Editing a helical minibinder against lactose-specific EIIA

An aspartate interrupts the largely hydrophobic face of a helix in the lactose-specific EIIA component of the Lactococcus phosphotransferase system (PTS). That face and its neighbouring loop formed the site for a 67-residue minibinder. All structures and outcomes described here came from computational prediction, and real binding may differ.

Target sequence: MANSEVVSFQLISIAGDAMGKLFEAMEASKKCEMTQAHALVQEGKALLNDAHNAQTSLLVADANGEKTDVNVLLIHAQDTLMNTVLAETFVNEMIALNDRINQLEAKLEKLGE

Starting binder sequence: GKSKEERKRELIELILARAKAKSKEAVEMVKFLREELGMDELADKVEKIYEDAIRWLLGIAEKVAKQ

In silico complex, binder last:
Amino acid sequence: MANSEVVSFQLISIAGDAMGKLFEAMEASKKCEMTQAHALVQEGKALLNDAHNAQTSLLVADANGEKTDVNVLLIHAQDTLMNTVLAETFVNEMIALNDRINQLEAKLEKLGE
Amino acid sequence: GKSKEERKRELIELILARAKAKSKEAVEMVKFLREELGMDELADKVEKIYEDAIRWLLGIAEKVAKQ
């Protein structure tokens, strides 16, 4: 059952774990470790899907007429989720840019041979 | 010591303040991405994320107001 407080703590925890994976992915891409960067992004996306499922359970309970306690904690949890979705969007772009930079640097190195 | 009506009012005010803050953030961030960085596609994705979050907040405020 969707207890608002329990779900809110789950959202915050899952979103935090996803954020960690996304930052690790960005660091891997800076080191040209692109397979690992993509794997870490996929782990972060999977965690975000779990967070979305938890959020959906609250919406379904509310739509079914169950009283959902809307409170500051729930609003904070939603803010945390939104921030992580935003971070995923930026990290994906940064990884793509790092990939382009890595490829250009490799081409320059070959030209200087 | 706060009544239930006072807590309800404070919650609605908090939700609306959060939505207003996100709207301001969206305007500034989307403008920067488009005008300074020329990253139109990223700006569009960011704008959508903010719009979805704001819509959710306004919907929750309406639900609280009807309780």
């Amino acid at each position: 059952m969707a207890n608002s407080e329990v779900v809110s703590f789950q959202l915050i925890s899952i979103a935090g774990d996803a954020m960690g994976k996304l930052f690790e992915a960005m660091e891997a891409s800076k080191k040209c470790e692109m397979t690992q960067a993509h794997a870490l992004v996929q782990e972060g996306k999977a965690l975000l899907n779990d967070a979305h499922n938890a959020q959906t359970s609250l919406l379904v309970a509310d739509a079914n007429g169950e009283k959902t306690d809307v409170n500051v904690l729930l609003i904070h949890a939603q803010d945390t989720l939104m921030n992580t979705v935003l971070a995923e969007t930026f990290v994906n772009e940064m990884i793509a840019l790092n990939d382009r930079i890595n490829q250009l640097e490799a081409k320059l190195e070959k030209l200087g041979e | 010591g706060k009544s239930k009506e006072e807590r309800k009012r404070e919650l609605i005010e908090l939700i609306l303040a959060r939505a207003k803050a996100k709207s301001k953030e969206a305007v500034e961030m989307v403008k920067f991405l488009r005008e300074e960085l020329g990253m139109d596609e990223l700006a569009d994705k960011v704008e959508k994320i903010y719009e979805d979050a704001i819509r959710w907040l306004l919907g929750i405020a309406e639900k609280v107001a009807k309780q």

In the starting model, R18 and K22 on the binder's first helix formed salt bridges with that aspartate, D79. The second helix followed the target's nonpolar stretch from V70 through I75, M82 and L86 to F90. Each candidate was made from the best design so far and compared with it, and every edit refers to the binder.

1. The first candidate combined R18N, V46S and Q67E. R18 had paired with target D79, V46 had rested against L86, and Q67, in the terminal loop, had grazed T68. Together, the edits were predicted to bring a large loss of binding. No reliable pose emerged. Removing both a positive charge and a nonpolar contact may have been responsible, but the effects could not be separated.

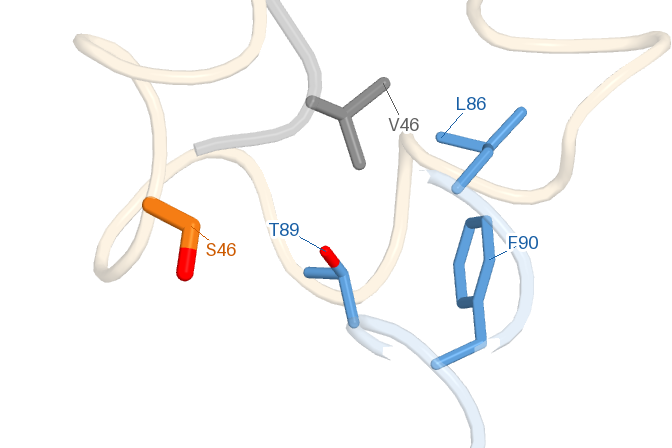
V46S overlaid on the earlier design's pose near target L86, T89 and F90, with the old side chain gray, the new one orange and target residues blue. Here and below, any dashes link polar atoms that lie close in one sampled model; some don't hold up in repeat predictions, and the text doesn't count them.

2. I15V shortened a first-helix residue that lay against target I75. The edit roughly preserved predicted binding and was not adopted. Valine still reached I75, although binder L14 lost contact with V72, suggesting that the extra carbon of isoleucine mattered little here.

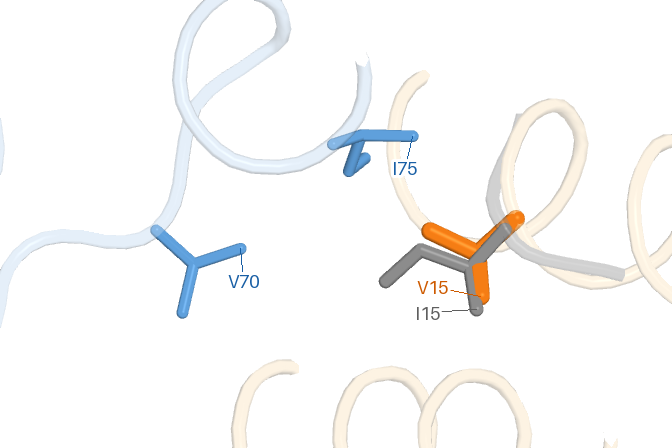
I15V beside target V70 and I75.

3. K22R replaced the first-helix lysine that paired with target D79. The variant was predicted to bind far better and became the best design so far. Arginine retained the salt bridge, added hydrogen bonds to the D79 backbone and to N83, and lay against M82. Its broad guanidinium group can donate hydrogen bonds in several directions, which probably suited this cluster of acceptors better than the compact amine of lysine.

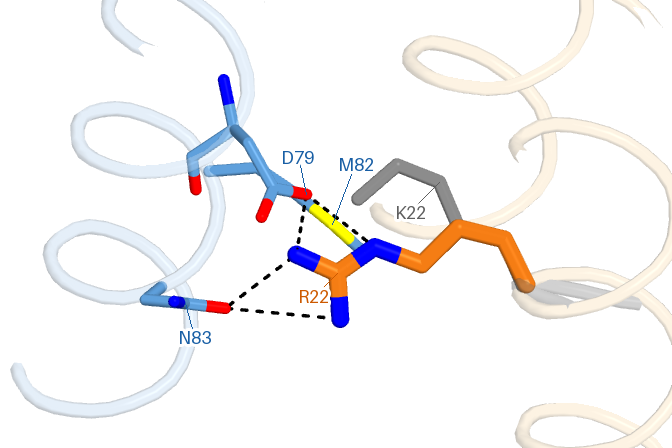
K22R with target D79, M82 and N83.

4. Y50F removed the hydroxyl from a second-helix tyrosine resting on target M82 and L86. Compared with the best design so far, the variant ranked lower for predicted binding and was dropped. Phenylalanine kept both contacts. Elsewhere, binder V46 lost target F90, while binder W56 gained target Q55 and L59. This hinted at a shift in the helix, but did not explain the hydroxyl's value.

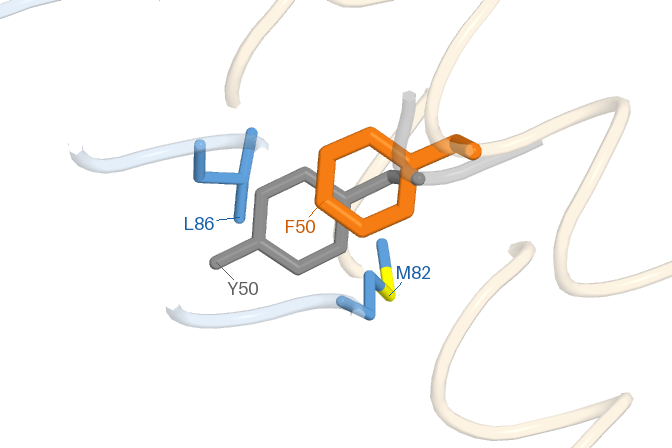
Y50F with target M82 and L86.

5. The next candidate carried R22N, L33Y and V64L. R22 had engaged target D79, M82 and N83, L33 had touched F90, and V64 had touched V70. The expected result was a severe loss of binding, and the complex could not be modelled with confidence. Short, neutral asparagine cannot form arginine's salt bridge, although the larger residues at 33 and 64 may also have interfered.

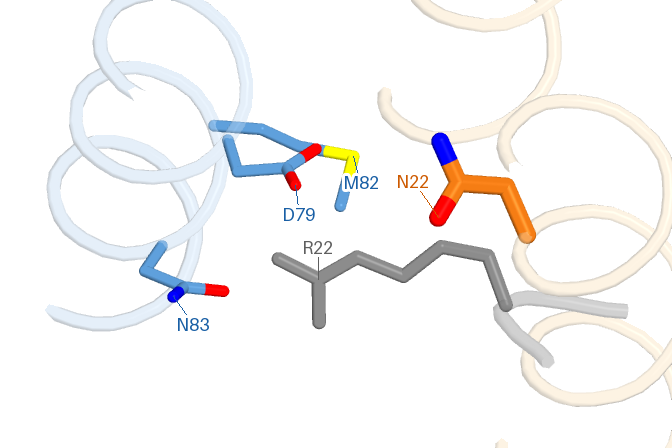
R22N near target D79, M82 and N83.

6. R18P replaced the other arginine paired with target D79. Introduced into the best design so far, it loosened predicted binding sharply. Proline only brushed I75 and D79, while binder R22 lost its hydrogen bond to N83 and W56 lost I75. Proline lacks both the charge and a backbone NH, so it probably disturbed the first helix as well as removing the salt bridge.

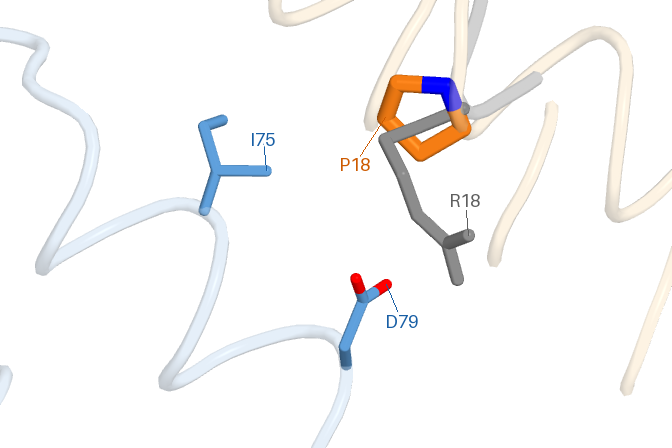
R18P beside target I75 and D79.

7. V46W, W56Q and Q67L were made together. V46 had contacted target L86 and F90, W56 had covered I75 and Q78, and Q67 had skimmed T68. The variant was predicted to bind much worse and had no dependable pose. Crowding at 46 and the loss of a broad ring at 56 were both plausible causes.

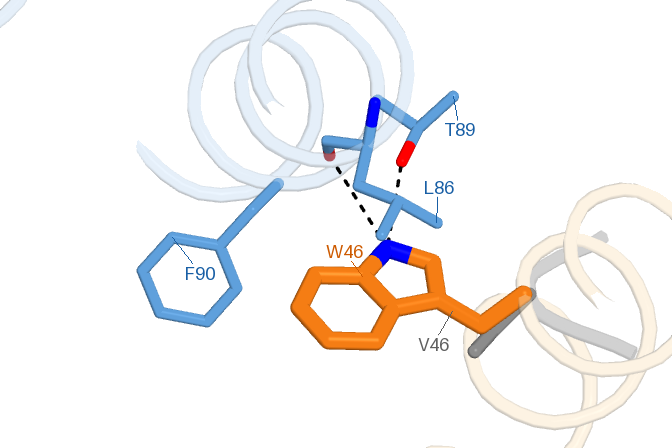
V46W near target L86, T89 and F90.

8. Y50W enlarged the aromatic residue lying on target M82 and L86. Against the best design so far, it ranked far lower for predicted binding. It could not be placed confidently on the target, perhaps because the indole was too wide. Since phenylalanine had also fallen short, the position appeared to favor tyrosine in particular.

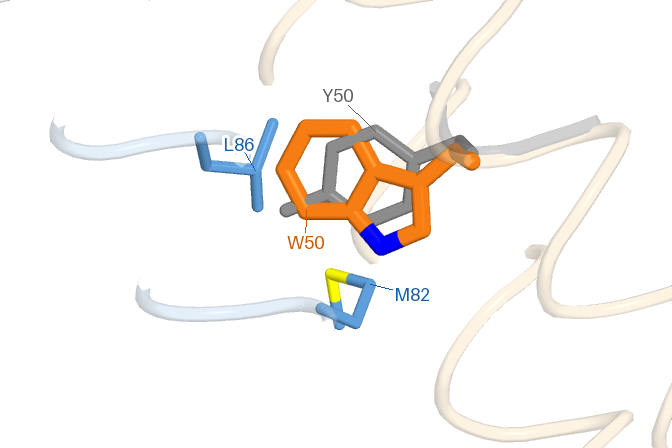
Y50W near target M82 and L86.

9. I60A trimmed a second-helix residue that met V70 in the target's loop. The predicted result was an improvement in binding, and the edit was carried forward. Alanine touched V70 and I75 only lightly, and binder L11 lost V70. However, binder K63 now reached V70 and formed hydrogen bonds with the backbone and side chain of T68. The smaller residue may have let the helix settle closer to the loop.

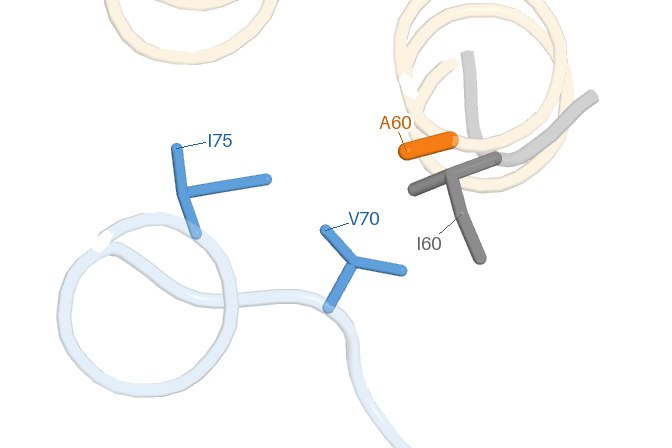
I60A beside target V70 and I75.

10. A53L, A60G and V64R all altered the second helix, where A53 had touched target M82, A60 had grazed V70 and I75, and V64 had met V70. In the best design so far, these edits greatly weakened predicted binding, leaving no credible pose. Glycine may have destabilized the helix, or arginine may have suited nonpolar V70 poorly. Leucine's part was equally unresolved.

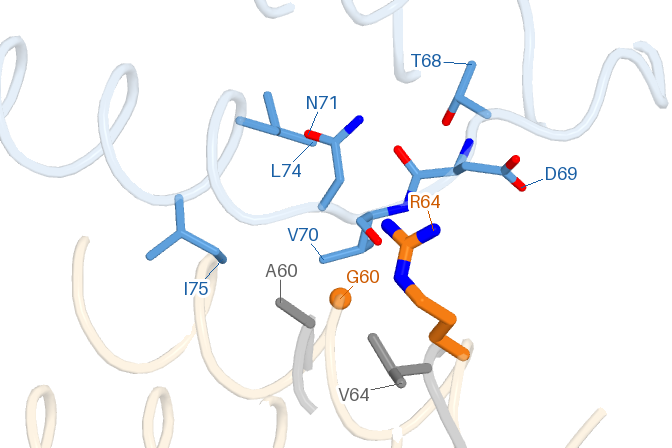
V64R and A60G overlaid on the earlier design's pose near target T68, D69, V70, N71, L74 and I75.

11. L14G and V64E accompanied another R22N edit. L14 had brushed target I75, V64 had contacted V70, and R22 had engaged D79, M82 and N83. The variant was expected to bind far worse, and its placement was uncertain. The shared outcome with candidate 5 cast suspicion on N22, but a mid-helix glycine and an acid facing V70 were also possible liabilities.

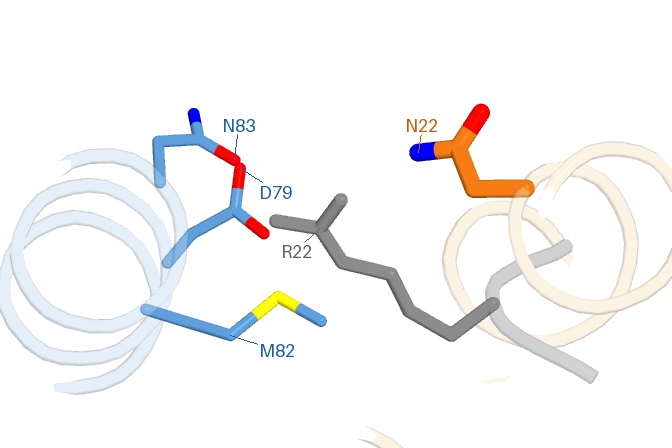
R22N overlaid on the earlier design's pose near target D79, M82 and N83.

12. This candidate joined L11T, R22K and Y50F. L11 had touched target N71, R22 had engaged D79, M82 and N83, and Y50 had covered M82 and L86. It ranked far below the best design so far for predicted binding. Threonine made only glancing contact with V70 and I75, lysine kept only the salt bridge, and phenylalanine retained tyrosine's partners. Binder K63 also lost its hydrogen bonds to T68. The decline was consistent with the single edits at 22 and 50.

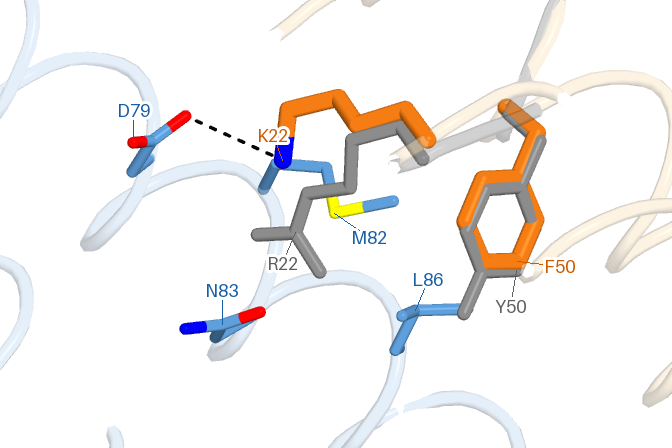
R22K and Y50F with target D79, M82, N83 and L86.

13. R22M and Q67M were combined with Y50F. R22 and Y50 had the partners just described, and Q67 had by now formed a hydrogen bond to the backbone of target V70. A large loss of binding was predicted. M22 kept only the M82 contact, F50 stayed on M82 and L86, and M67 merely skimmed D69 and V70. Binder K63 again lost its bonds to T68. Methionine could evidently supply nonpolar contact without replacing the polar links, which probably contributed.

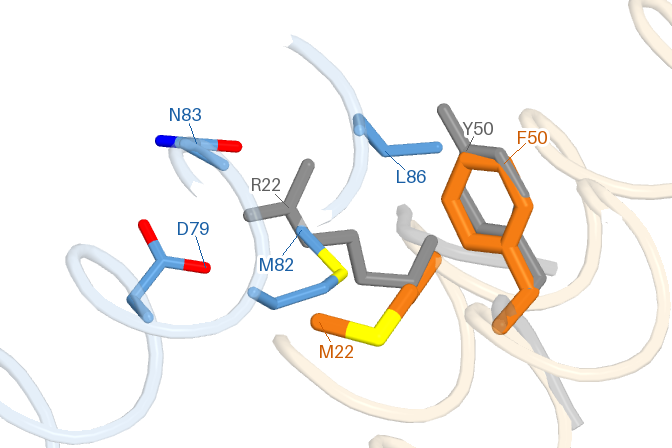
R22M and Y50F with target D79, M82, N83 and L86.

14. M29I, I49K and A53Y were introduced together. M29 had contacted target F90, I49 had spanned M82, V85 and L86, and A53 had touched M82. The edits tightened predicted binding, and all three were retained. I29 only grazed F90 and K49 kept just V85, whereas Y53 lay across Q78, D79 and M82 and hydrogen-bonded to the backbone and side chain of D79. Tyrosine's ring and hydroxyl seemed well matched to this mixed surface, though the gain belonged to the combination.

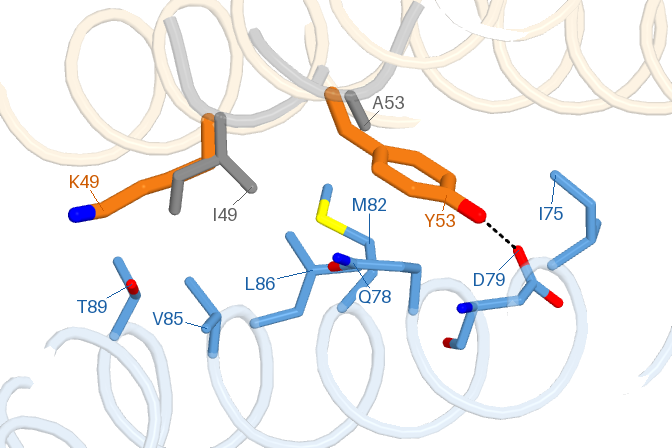
I49K and A53Y with target I75, Q78, D79, M82, V85, L86 and T89.

15. Y53Q replaced the tyrosine that covered target Q78, D79 and M82. The variant was predicted to bind worse and was set aside. Glutamine formed hydrogen bonds with Q78 and D79 and still touched M82, but lacked the bond to the D79 backbone. Binder A60 lost V70, and K63 lost a hydrogen bond to T68. Polar contacts alone apparently could not replace the reach and surface of the ring.

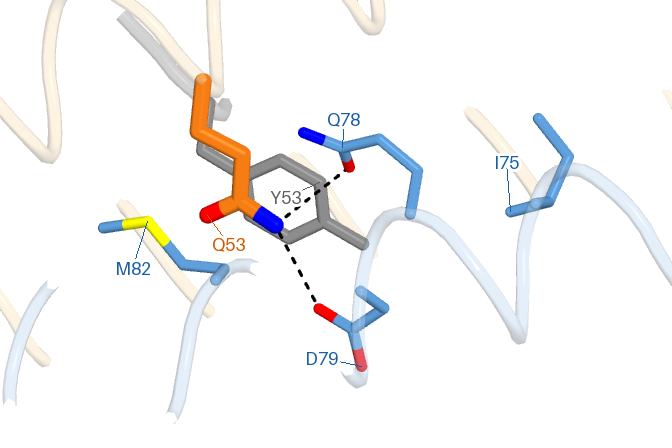
Y53Q with target I75, Q78, D79 and M82.

16. I29T, L42F and K49Y changed the end of the interface near target F90. I29 had brushed F90, L42 had contacted T89, F90 and E93, and K49 had touched V85. Beside the best design so far, the variant ranked much lower for predicted binding. T29 and F42 kept the same partners, Y49 added T89, and binder W56 lost L74. These modest differences did not account for so large a decline.

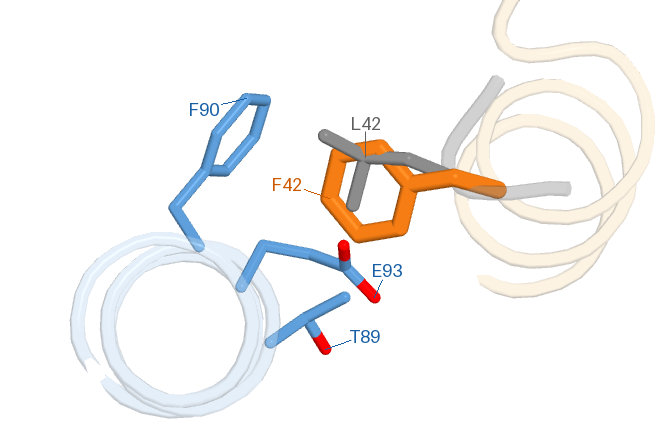
L42F with target T89, F90 and E93.

17. E25S shortened a first-helix glutamate that had only fleeting contact with target L86. The computed result was a large loss of binding. Serine made no stable contact with the target, but that hardly explained the outcome. Glutamate favors helices more than serine does and may have supported the binder's own structure.

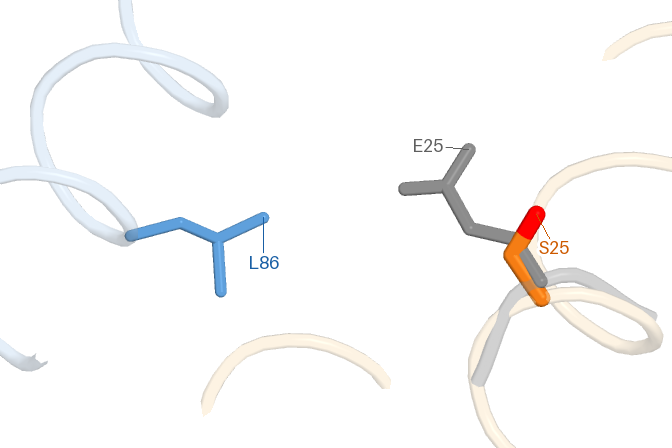
E25S near target L86.

18. R22K, K49E and L57F were made together. R22 had bonded to target D79 and N83, K49 had touched V85, and L57 had grazed I75. Built into the best design so far, they loosened predicted binding greatly. K22 kept the salt bridge and the N83 bond, E49 hydrogen-bonded to T89, and F57 reached D79 and M82. Neither K22 nor binder Y53 now bonded to the D79 backbone. Disruption around the aspartate was a likely cause, although no edit was isolated.

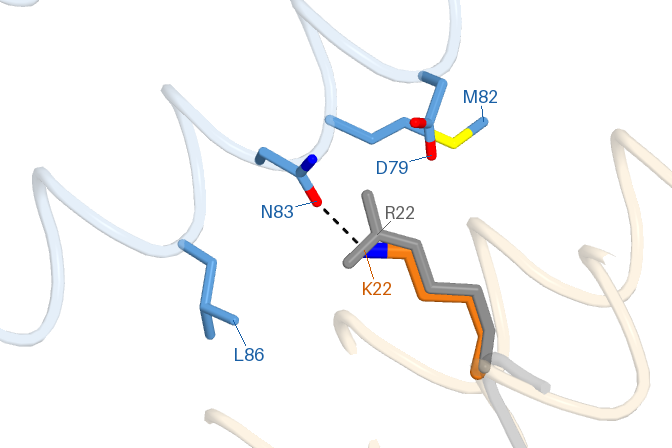
R22K with target D79, M82, N83 and L86.

The best design overall was candidate 14, carrying K22R, M29I, I49K, A53Y and I60A. It had a confidently modelled interface and was predicted to bind far better than the start.

Final binder sequence: GKSKEERKRELIELILARAKARSKEAVEIVKFLREELGMDELADKVEKKYEDYIRWLLGAAEKVAKQ

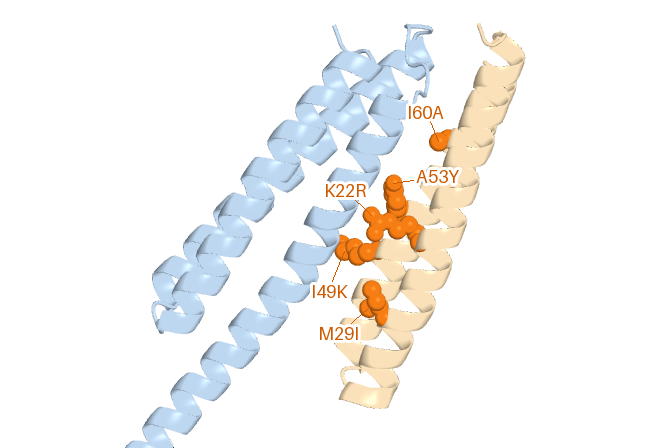
The final complex, with the target pale blue, the binder pale orange and side chains that differ from the start shown as orange spheres.

The predictions favored a binder that surrounded target D79 with positive charge and hydrogen-bond donors. This meant arginine at 18, arginine over lysine at 22, where it also reached N83, and tyrosine over glutamine at 53. Along the nonpolar stretch, tyrosine at 50 suited target M82 and L86 better than phenylalanine or tryptophan. Isoleucine or valine at 15 served for I75. Binder L33, L42 and V46 covered target F90, and W56 covered L74, I75 and Q78, although none was tested alone. Near the target's loop, the predictions favored a small alanine at 60, with K63 engaging D62 and T68 and with V64 against V70.

They argued against proline at 18 and against serine in place of E25, despite that glutamate's slight contact with the target. Neutral residues at 22, glycines within the helices and charges at 64 also appeared best avoided, though that evidence came only from combined edits.